Design review: an antibody Fv against a RelE/ParE family toxin

The starting design is a 236-residue antibody Fv that sits across a helix and neighbouring strands of its target, a RelE/ParE family toxin from a type II toxin-antitoxin system of Enterobacterales. All structures and outcomes here are computed from predicted models of the interface, not measured.

Target sequence: MTQILWTGRAVKDLRKLPADDQKAVREKVNAMQLYPDISSLDIKKLTDQDGQYRLRVKSYRVLFVFVNGEPLIVEIQRILRRSSSTY

Starting design: VH: QVQLQQSGPRLVRPSQTLSLTCAISGDSVSSSSSSWSWIRQSPSRGLEWLGRTYYLGRWRDDYAVSVKSRITVNPDTSRNQFTLQLNSVTPEDTALYYCARGNLIYTVLGPPKEYWGQGTLVTVSS VL: QSALTQPASVSGSPGQSITISCTGTSSVFSDDSFVSWYQQHPDKAPKVLLYEESQRASGVSSRFSGSKSGNTASLTISGLQAEDQADYHCSSHLRGGRTVFGGGTKLTVL

Predicted structure:
């Protein structure tokens, strides 16, 4: 089973969110333990960031990478708010 | 409830190997949510983290730079314990040695599950 | 040679508040590091008070609070009580899995 690893910065990002948003992000991130069966998650590879992916949860972007190993590791790097320059 | 019970010799001669054992009850040394560390304390150096071992798909370890060439932390799943081996000791290695359980800081969100053993005073002297 | 600097001692009177500082370099207090605080009574193992800079461990009184700004972490104890007399240690938990401790602070309650 794929393991989730949170960087210190990602944990700090998470703690800044409202409690309901923390719960929503944790639930979607934990669902990645089912990799490769994660097609229901809103995930995209970031083409200009070698190996980095983005999971969308509500108005947030969860940035992560895969770290090869046994088990495979999903390393959560940041949680960013979507830009709202226009609606 | 977790308990950590330390054992090992209290006097070690210079140039010998210091070996200490930490027996675990109420948890498993192979738990993927825990790390198993050794820390020492002396008047001149205060608390000094030495290293850890943990299981995440395989056994992994991390060691303090200051002792990296001399230290090994070994898990023993059959006896549910982990050991410290510190080679080539000098009188500067005289300290109160603790074993401790901690969270793997990157795998578990939530309150610390940190627990420390009772401590073993080890004297390195001729 | 501690990478985290704490005052050697602090003192306060019952009912007062005190703050213990812990200062490190940017390599020890990085964006990926976590600060913890420990209380140690004589002849006892250290016990975690705070983790992730400001989060209280289970059973820890709300009189204990923590913060971090720049390269300085702070432990504040409000409403000092006699039993708060102890040694206090800060630590930084680094991304590479290493832990660094401060030199410790002796708190005397007068």
């Amino acid at each position: 089973m794929t393991q989730i690893l949170w960087t210190g910065r990602a944990v700090k990002d998470l703690r800044k969110l409202p409690a309901d948003d923390q719960k929503a992000v944790r639930e979607k991130v934990n669902a990645m333990q089912l990799y490769p069966d994660i097609s229901s998650l809103d995930i995209k590879k970031l083409t200009d960031q070698d190996g980095q992916y983005r999971l969308r949860v509500k108005s947030y972007r969860v940035l992560f990478v895969f770290v090869n190993g046994e088990p495979l590791i999903v390393e959560i790097q940041r949680i960013l708010r979507r830009s709202s320059s226009t609606y | 409830q977790v308990q950590l019970q330390q054992s090992g010799p209290r006097l070690v001669r210079p140039s010998q190997t210091l070996s200490l054992t930490c027996a675990i009850s109420g948890d498993s040394v192979s738990s993927s949510s825990s790390s198993w560390s050794w820390i020492r304390q002396s008047p001149s150096r205060g608390l000094e983290w030495l290293g850890r071992t943990y299981y995440l798909g395989r056994w992994r370890d991390d060691y303090a730079v200051s002792v990296k060439s001399r230290i090994t932390v070994n898990p023993d799943t059959s006896r549910n314990q982990f050991t410290l081996q510190l080679n080539s000791v000098t009188p500067e290695d005289t300290a109160l040695y603790y074993c401790a359980r901690g969270n793997l800081i990157y795998t578990v969100l939530g309150p610390p599950k940190e627990y420390w053993g009772q401590g073993t005073l080890v004297t390195v002297s001729s | 040679q501690s990478a985290l600097t704490q005052p050697a001692s602090v003192s306060g009177s019952p009912g007062q508040s005190i703050t213990i500082s812990c200062t490190g370099t940017s390599s020890v207090f990085s964006d990926d590091s976590f600060v913890s605080w420990y209380q140690q009574h004589p002849d006892k193992a250290p016990k975690v008070l705070l983790y992730e800079e400001s989060q209280r461990a289970s059973g820890v009184s709300s009189r204990f609070s923590g913060s971090k700004s720049g390269n300085t972490a702070s432990l504040t104890i409000s409403g000092l009580q006699a039993e708060d007399q102890a040694d206090y240690h800060c630590s930084s938990h680094l991304r590479g899995g290493r832990t660094v401790f401060g030199g410790g602070t002796k708190l005397t309650v007068l």

Numbering is sequential along each chain and follows no antibody scheme. In CDR-H3, heavy-chain Y106 makes a backbone-to-backbone hydrogen bond with target W6 and lies against L5, W6 and T7. Heavy-chain L109 rests on target W6, V11 and R26, and heavy-chain L56 in CDR-H2 meets target I73.

The light chain covers the helix. Light-chain F34 sits on target G8, V11 and K12, while light-chain D31 and E52 form salt bridges with target R9 and R15, respectively. Light-chain D31, D32 and S33 add hydrogen bonds around target R9 and K12. Each mutant is made from, and compared with, the best design so far, called the parent.

1. Heavy-chain G57V adds a branched side chain at a CDR-H2 glycine that grazes target E70 and P71. The prediction is a worse binder, and the parent stays. The mutant has no reliable pose, so contacts cannot explain why valine is unfavourable in this background.

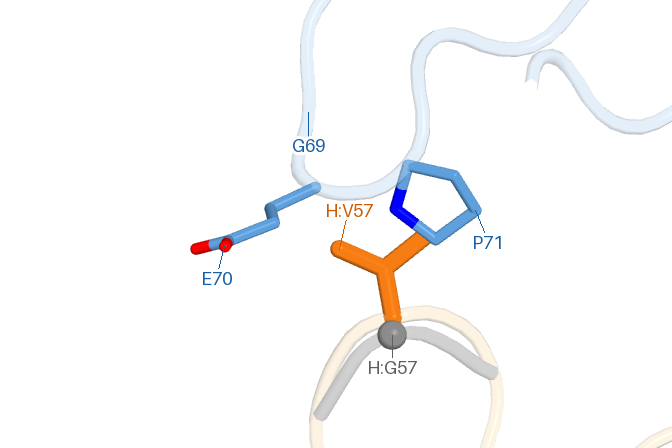
Heavy-chain G57V is overlaid on the parent's pose, with the old residue in gray, the new one in orange and target G69, E70 and P71 in blue. The close-ups each come from a single predicted structure, whose polar contacts are dashed; a bond that most other predictions lack is treated as absent in the text.

2. Heavy-chain I105V/Y106W/T107I comes with light-chain D32R. Y106 lies along target L5 to T7, its two neighbours brush the same strand, and D32 hydrogen-bonds to the backbone of target R9. With these in place, predicted binding is worse, and they are dropped. No dependable pose emerges. Tryptophan may crowd the strand, or arginine may be repelled by the basic helix, but neither is tested alone.

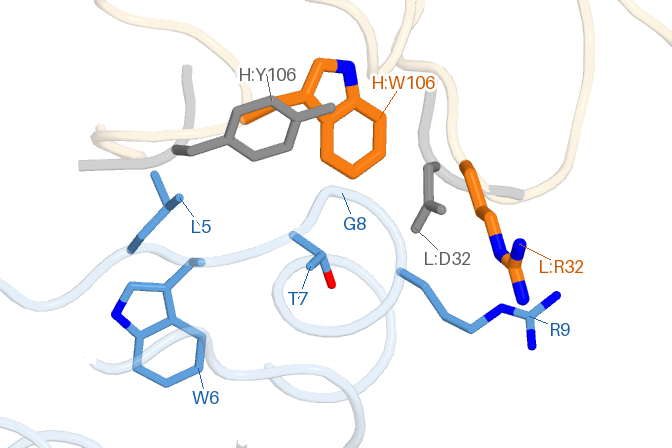
Heavy-chain Y106W and light-chain D32R are overlaid on the parent's pose beside target L5 through R9.

3. Heavy-chain G57S/L104F/L109F is paired with light-chain S33A. G57 skims target E70 and P71, L104 has no steady contact, L109 rests on target W6, V11 and R26, and S33 makes a backbone hydrogen bond to target K12. This mutant is expected to lose affinity and is set aside. Its placement is uncertain, and no single substitution can be blamed.

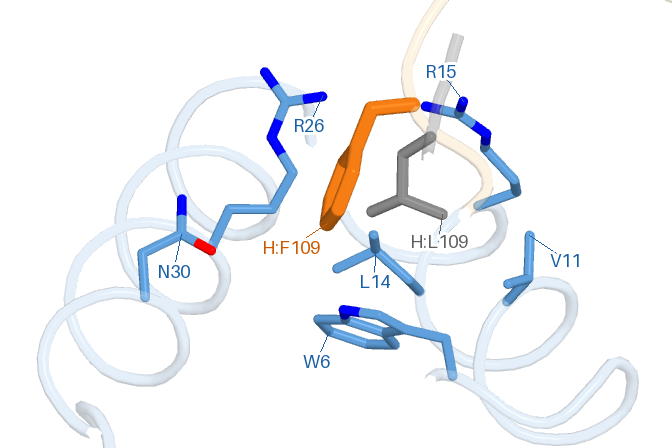
Heavy-chain L109F is shown among target W6, V11, L14, R15, R26 and N30.

4. Heavy-chain S35A joins light-chain S33A/A57P/R95Y. Only S33, bonded to target K12, and R95, lightly touching target T7 and E75, start at the interface. Predicted affinity is similar to that of the parent, which stays. The pose shifts, and Y95 lies on target T7 and G8, hydrogen-bonding to the G8 backbone, while CDR-H3 gains contacts with target I4, V11 and N30. However, A33 only grazes target R15, heavy-chain Y106 leaves target T7, and light-chain D31 loses its bonds to target R9 and K12. Gains and losses seem to cancel.

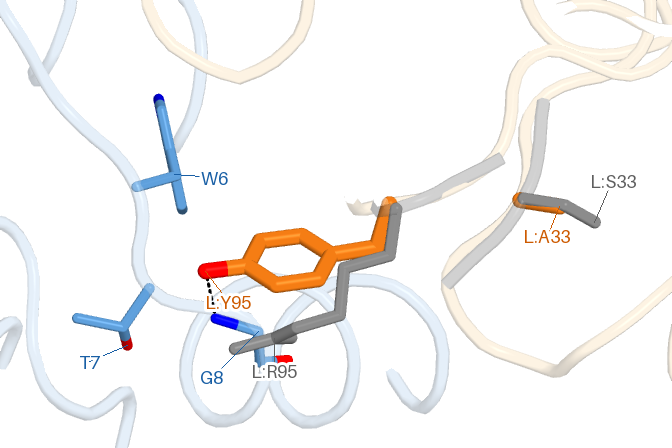
Light-chain S33A/R95Y is shown with target W6, T7 and G8, the parent overlaid on the mutant's pose.

5. Light-chain E53D shortens a CDR-L2 acid that just reaches target K12. I'd call it neutral for predicted binding, and it is not kept. Aspartate has the same charge and the same marginal contact, which probably accounts for the result.

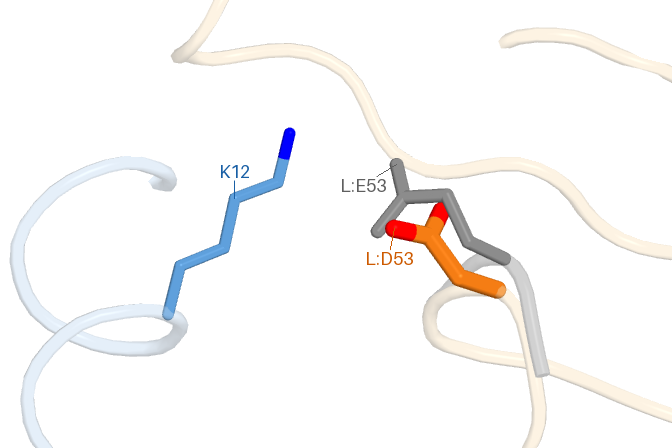
Light-chain E53D is shown beside target K12.

6. Light-chain F34L replaces the aromatic ring lying on target G8, V11 and K12 with a smaller aliphatic group. Given this substitution, the mutant is expected to surpass the parent in binding, and it becomes the new parent. Leucine holds the same three residues, and packing appears elsewhere: light-chain E52 on target V11, light-chain Q55 on target R15 and heavy-chain L56 on target P71. Leucine may fit the helix surface at G8 more closely, letting the surrounding loops settle.

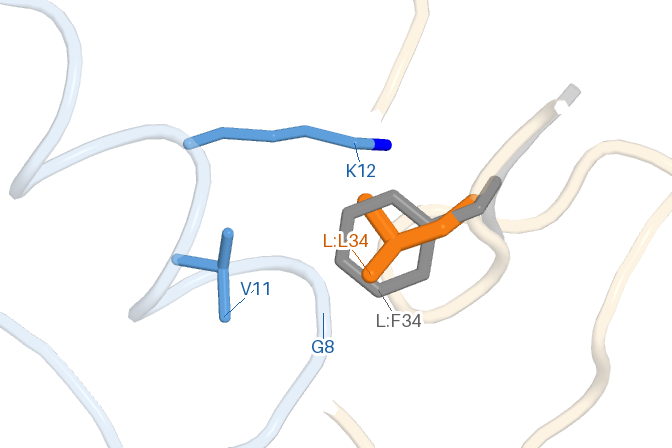
Light-chain F34L is shown against target G8, V11 and K12.

7. Heavy-chain G57N/R60V/T107S comes with light-chain D31N. G57 and T107 touch the target only lightly and R60 has no steady contact, but D31 forms a salt bridge with target R9 and a backbone hydrogen bond to K12. The prediction is a far worse binder, so the parent stands. There is no trustworthy pose. Removing the charge facing R9 is one possible cause among four changes.

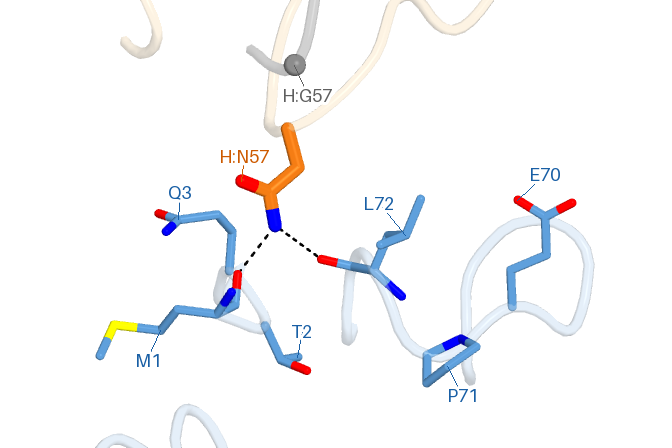
Heavy-chain G57N is shown near target M1 to Q3 and E70 to L72.

8. Heavy-chain R60S accompanies light-chain L34Y/E53D/R95K. R60 has no steady partner, L34 sits on the helix, and in this parent E53 and R95 form salt bridges with target K12 and E75, respectively. With these in place, modelled binding is far worse, and none is kept. The pose is unresolved. Tyrosine is a plausible culprit, though not isolated, since it restores a ring where leucine outperforms phenylalanine.

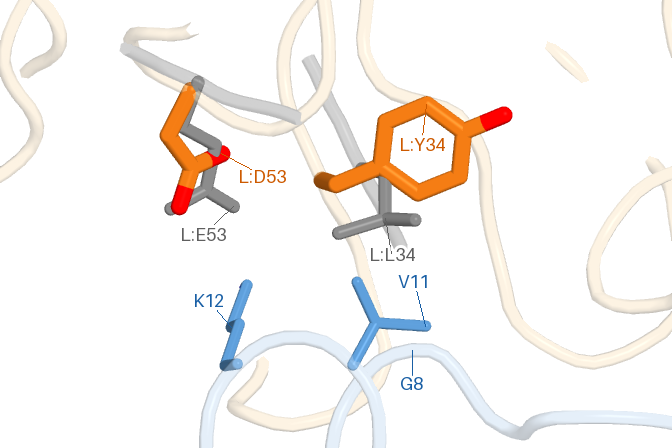
Light-chain L34Y/E53D is shown with target G8, V11 and K12.

9. Heavy-chain L56N/T107F is combined with light-chain S30I/R95Y. L56 now lies against target Q3 and P71, T107 brushes target W6, S30 brushes target K12, and R95 pairs with target E75. The mutant is expected to lose a great deal of affinity and is discarded. It cannot be placed with confidence. Asparagine may give up useful hydrophobic packing, or phenylalanine may be too large beside the strand.

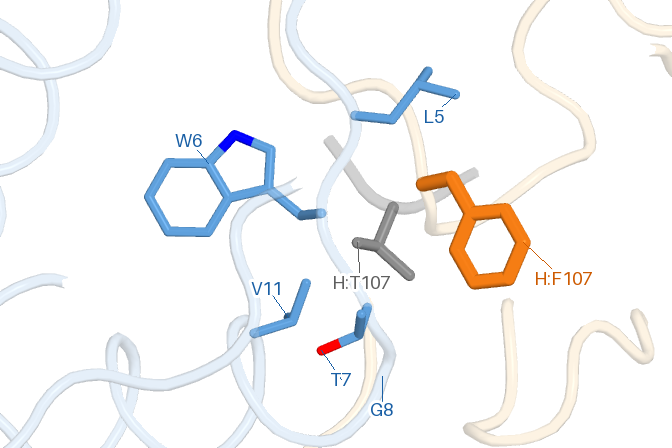
Heavy-chain T107F is shown beside target L5 to G8 and V11.

10. Heavy-chain N103E/L109P comes with light-chain E53D/R95S. N103 has no steady contact, L109 rests on target W6, L14 and R26, and E53 and R95 pair with target K12 and E75. Computed affinity is similar, leaving the parent in place. Proline covers target W6, V11 and L14, and heavy-chain G57 gains a backbone hydrogen bond with target E70. Both salt bridges disappear, which suggests that they are minor or that the new contacts compensate.

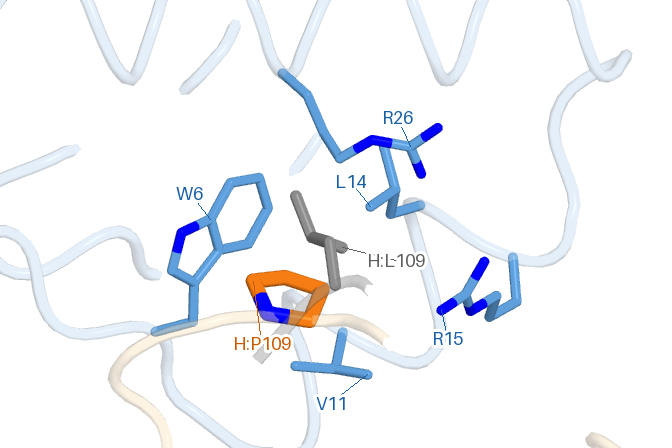
Heavy-chain L109P is shown among target W6, V11, L14, R15 and R26.

11. Heavy-chain T107I/L109F joins light-chain D31E/R95Y. T107 grazes target W6, L109 covers target W6, L14 and R26, and D31 and R95 pair with target R9 and E75. I'd call the set neutral for predicted binding, and it is not adopted. I107 meets target L5, and F109 extends to target V11 and R15. E31 keeps its salt bridge, while Y95 hydrogen-bonds to target E75 and leans on L5. Light-chain Q55 loses target R15, but the contacts do not clearly explain why so much added packing brings no gain.

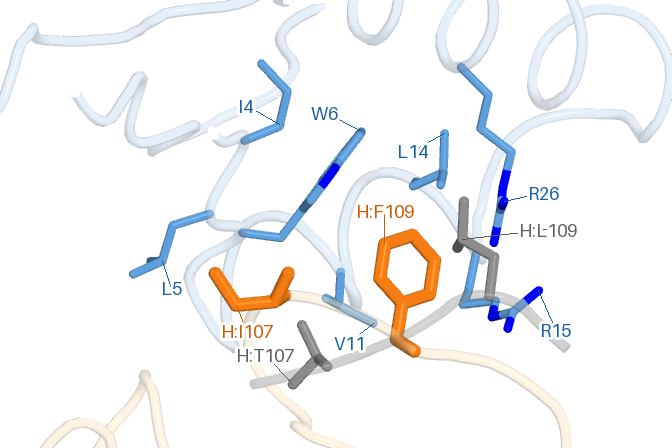
Heavy-chain T107I/L109F is shown with target I4 to W6, V11, L14, R15 and R26, the parent overlaid on the mutant's pose.

12. Heavy-chain G57N/L109F is paired with light-chain S30V/D31S. G57 and S30 make only glancing contacts, L109 occupies the patch around target W6, and D31 pairs with target R9. Given these substitutions, the mutant is expected to fall far short of the parent, which remains. No reliable pose is found. As in mutant 7, G57N coincides with loss of the D31 charge, so either could be responsible.

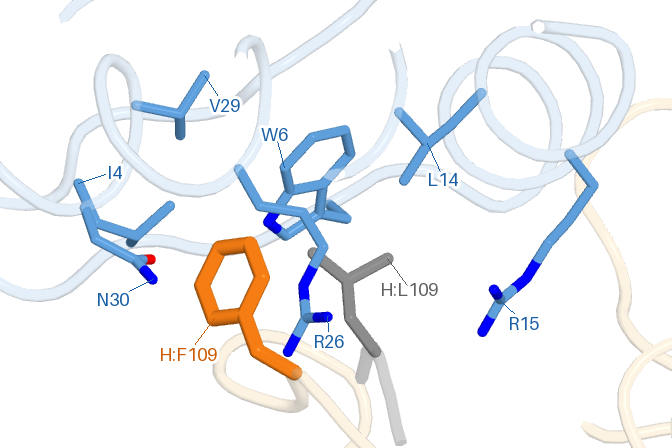
Heavy-chain L109F is overlaid on the parent's pose near target residues including W6, L14, R15 and R26.

13. Heavy-chain R60M/I105L/L109D comes with light-chain S33E. R60 and I105 lack steady contacts, L109 lies on target W6, L14 and R26, and S33 has a backbone hydrogen bond to target K12. The prediction is a far worse binder, and the set is rejected. D109 forms a salt bridge with target R26 but leaves W6 and L14, while L105 reaches target L5 and E33 keeps the K12 bond. Elsewhere, contacts with target P71, R15 and the R9 backbone are lost. A likely reading is that a new charge pair cannot pay for uncovering a hydrophobic patch.

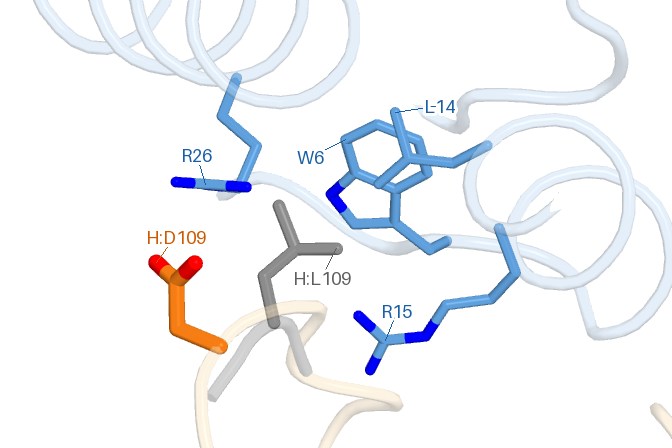
Heavy-chain L109D is shown with target W6, L14, R15 and R26.

14. Heavy-chain G57V/L109F/K113A is combined with light-chain E53D. G57 skims target E70 and P71, L109 covers target W6, L14 and R26, K113 has no steady contact, and E53 pairs with target K12. With these in place, predicted binding is better, and all four pass into the new parent. F109 spans target W6, V11, L14, R15 and R26, V57 takes over target P71 from heavy-chain L56, and D53 keeps the salt bridge. A113 stays off the target. Light-chain D32 adds a hydrogen bond to the target G8 backbone, and light-chain R95 settles on target T7. Broader hydrophobic coverage plausibly helps, but the credit belongs to the combination: G57V alone is unfavourable in the starting design, and earlier sets containing L109F bring no gain.

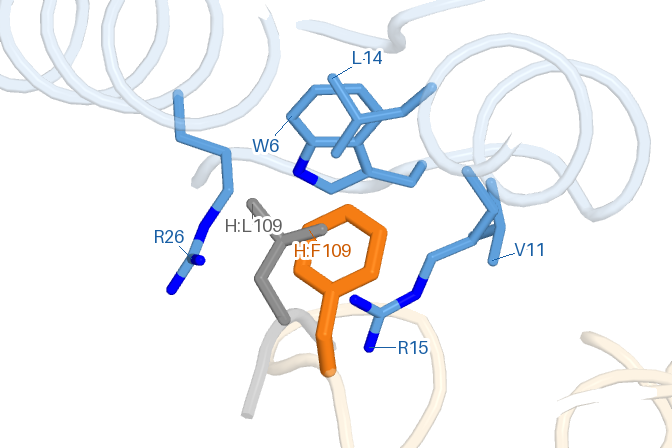
Heavy-chain L109F is shown with target W6, V11, L14, R15 and R26.

15. Light-chain V28D puts an acid at a CDR-L1 position with no steady target contact. Predicted affinity is similar to the parent's, and valine stays. The aspartate also finds no partner, probably because it lies too far from the basic helix.

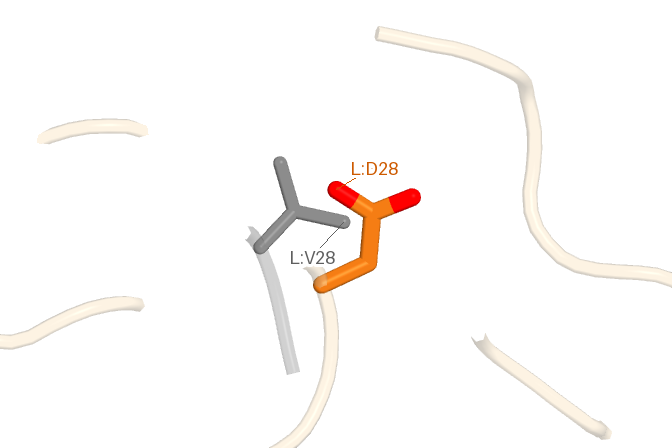
Light-chain V28D is shown with no target residue close enough to draw.

16. Light-chain L34A trims the side chain on target G8, V11 and K12 to a methyl group. I'd call it a heavy loss for predicted binding, so leucine is retained. The mutant has no dependable pose. Alanine is probably too small to fill the space against the helix, and here there is no other substitution to share the blame.

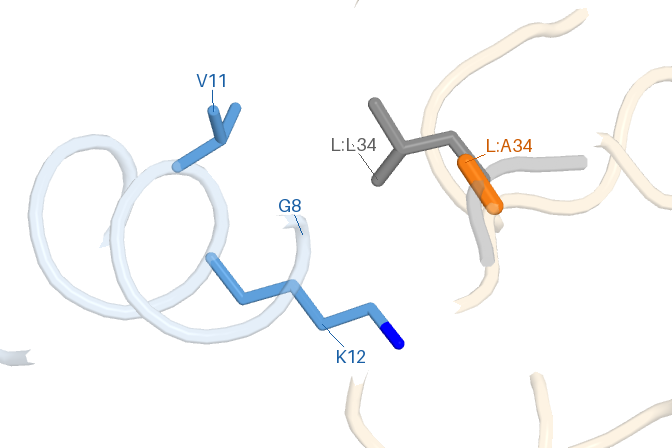
Light-chain L34A is shown against target G8, V11 and K12.

17. Heavy-chain V57L/N103Y accompanies light-chain S33A/L34F. V57 rests on target P71, N103 has no steady contact, S33 now only brushes target K12, and L34 sits on the helix. Given this set, the mutant is expected to fall far below the parent in binding and is dropped. Its pose is uncertain. A penalty for restoring phenylalanine would agree with mutant 6, although the other changes may contribute.

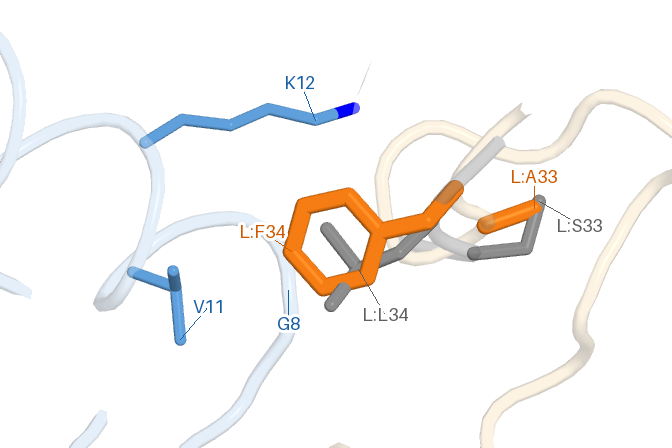
Light-chain S33A/L34F is shown with target G8, V11 and K12.

The best design overall is mutant 14, which carries heavy-chain G57V/L109F/K113A and light-chain F34L/E53D. It is predicted to bind far better than the starting design, with moderate confidence in its modelled interface.

Final design: VH: QVQLQQSGPRLVRPSQTLSLTCAISGDSVSSSSSSWSWIRQSPSRGLEWLGRTYYLVRWRDDYAVSVKSRITVNPDTSRNQFTLQLNSVTPEDTALYYCARGNLIYTVFGPPAEYWGQGTLVTVSS VL: QSALTQPASVSGSPGQSITISCTGTSSVFSDDSLVSWYQQHPDKAPKVLLYEDSQRASGVSSRFSGSKSGNTASLTISGLQAEDQADYHCSSHLRGGRTVFGGGTKLTVL

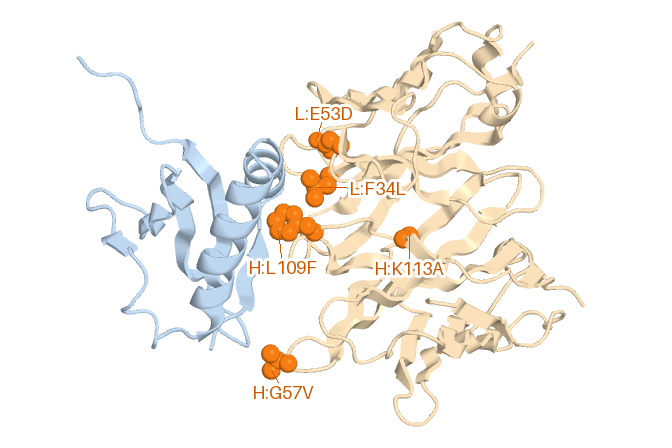
The whole final complex is shown with the target in pale blue, the binder in pale orange and the side chains that differ from the start as orange spheres.

The predictions favour a binder that places fitted hydrophobic side chains on two adjoining sites. Against target G8, V11 and K12, light-chain position 34 does best with leucine, the preference most firmly supported by single substitutions. Over target W6, V11 and L14, heavy-chain position 109 suits a nonpolar residue: leucine and proline are accommodated, and phenylalanine reaches furthest. Heavy-chain Y106 pairs with the backbone of target W6, while heavy-chain L56 and V57 cover target Q3 and P71, though the value of valine appears to depend on its background.

Around this core, the favoured designs face the basic helix with acids. Light-chain E52 pairs with target R15, either acid at light-chain 53 can pair with target K12, and light-chain D31 and D32 supply hydrogen bonds. The salt bridge from light-chain R95 to target E75 appears replaceable.

The predictions argue against alanine or an aromatic ring at light-chain 34. On the weaker evidence of combined substitutions, they also discourage an acid at heavy-chain 109, asparagine at heavy-chain 56 or 57, and removal of the negative charge at light-chain 31 or 32.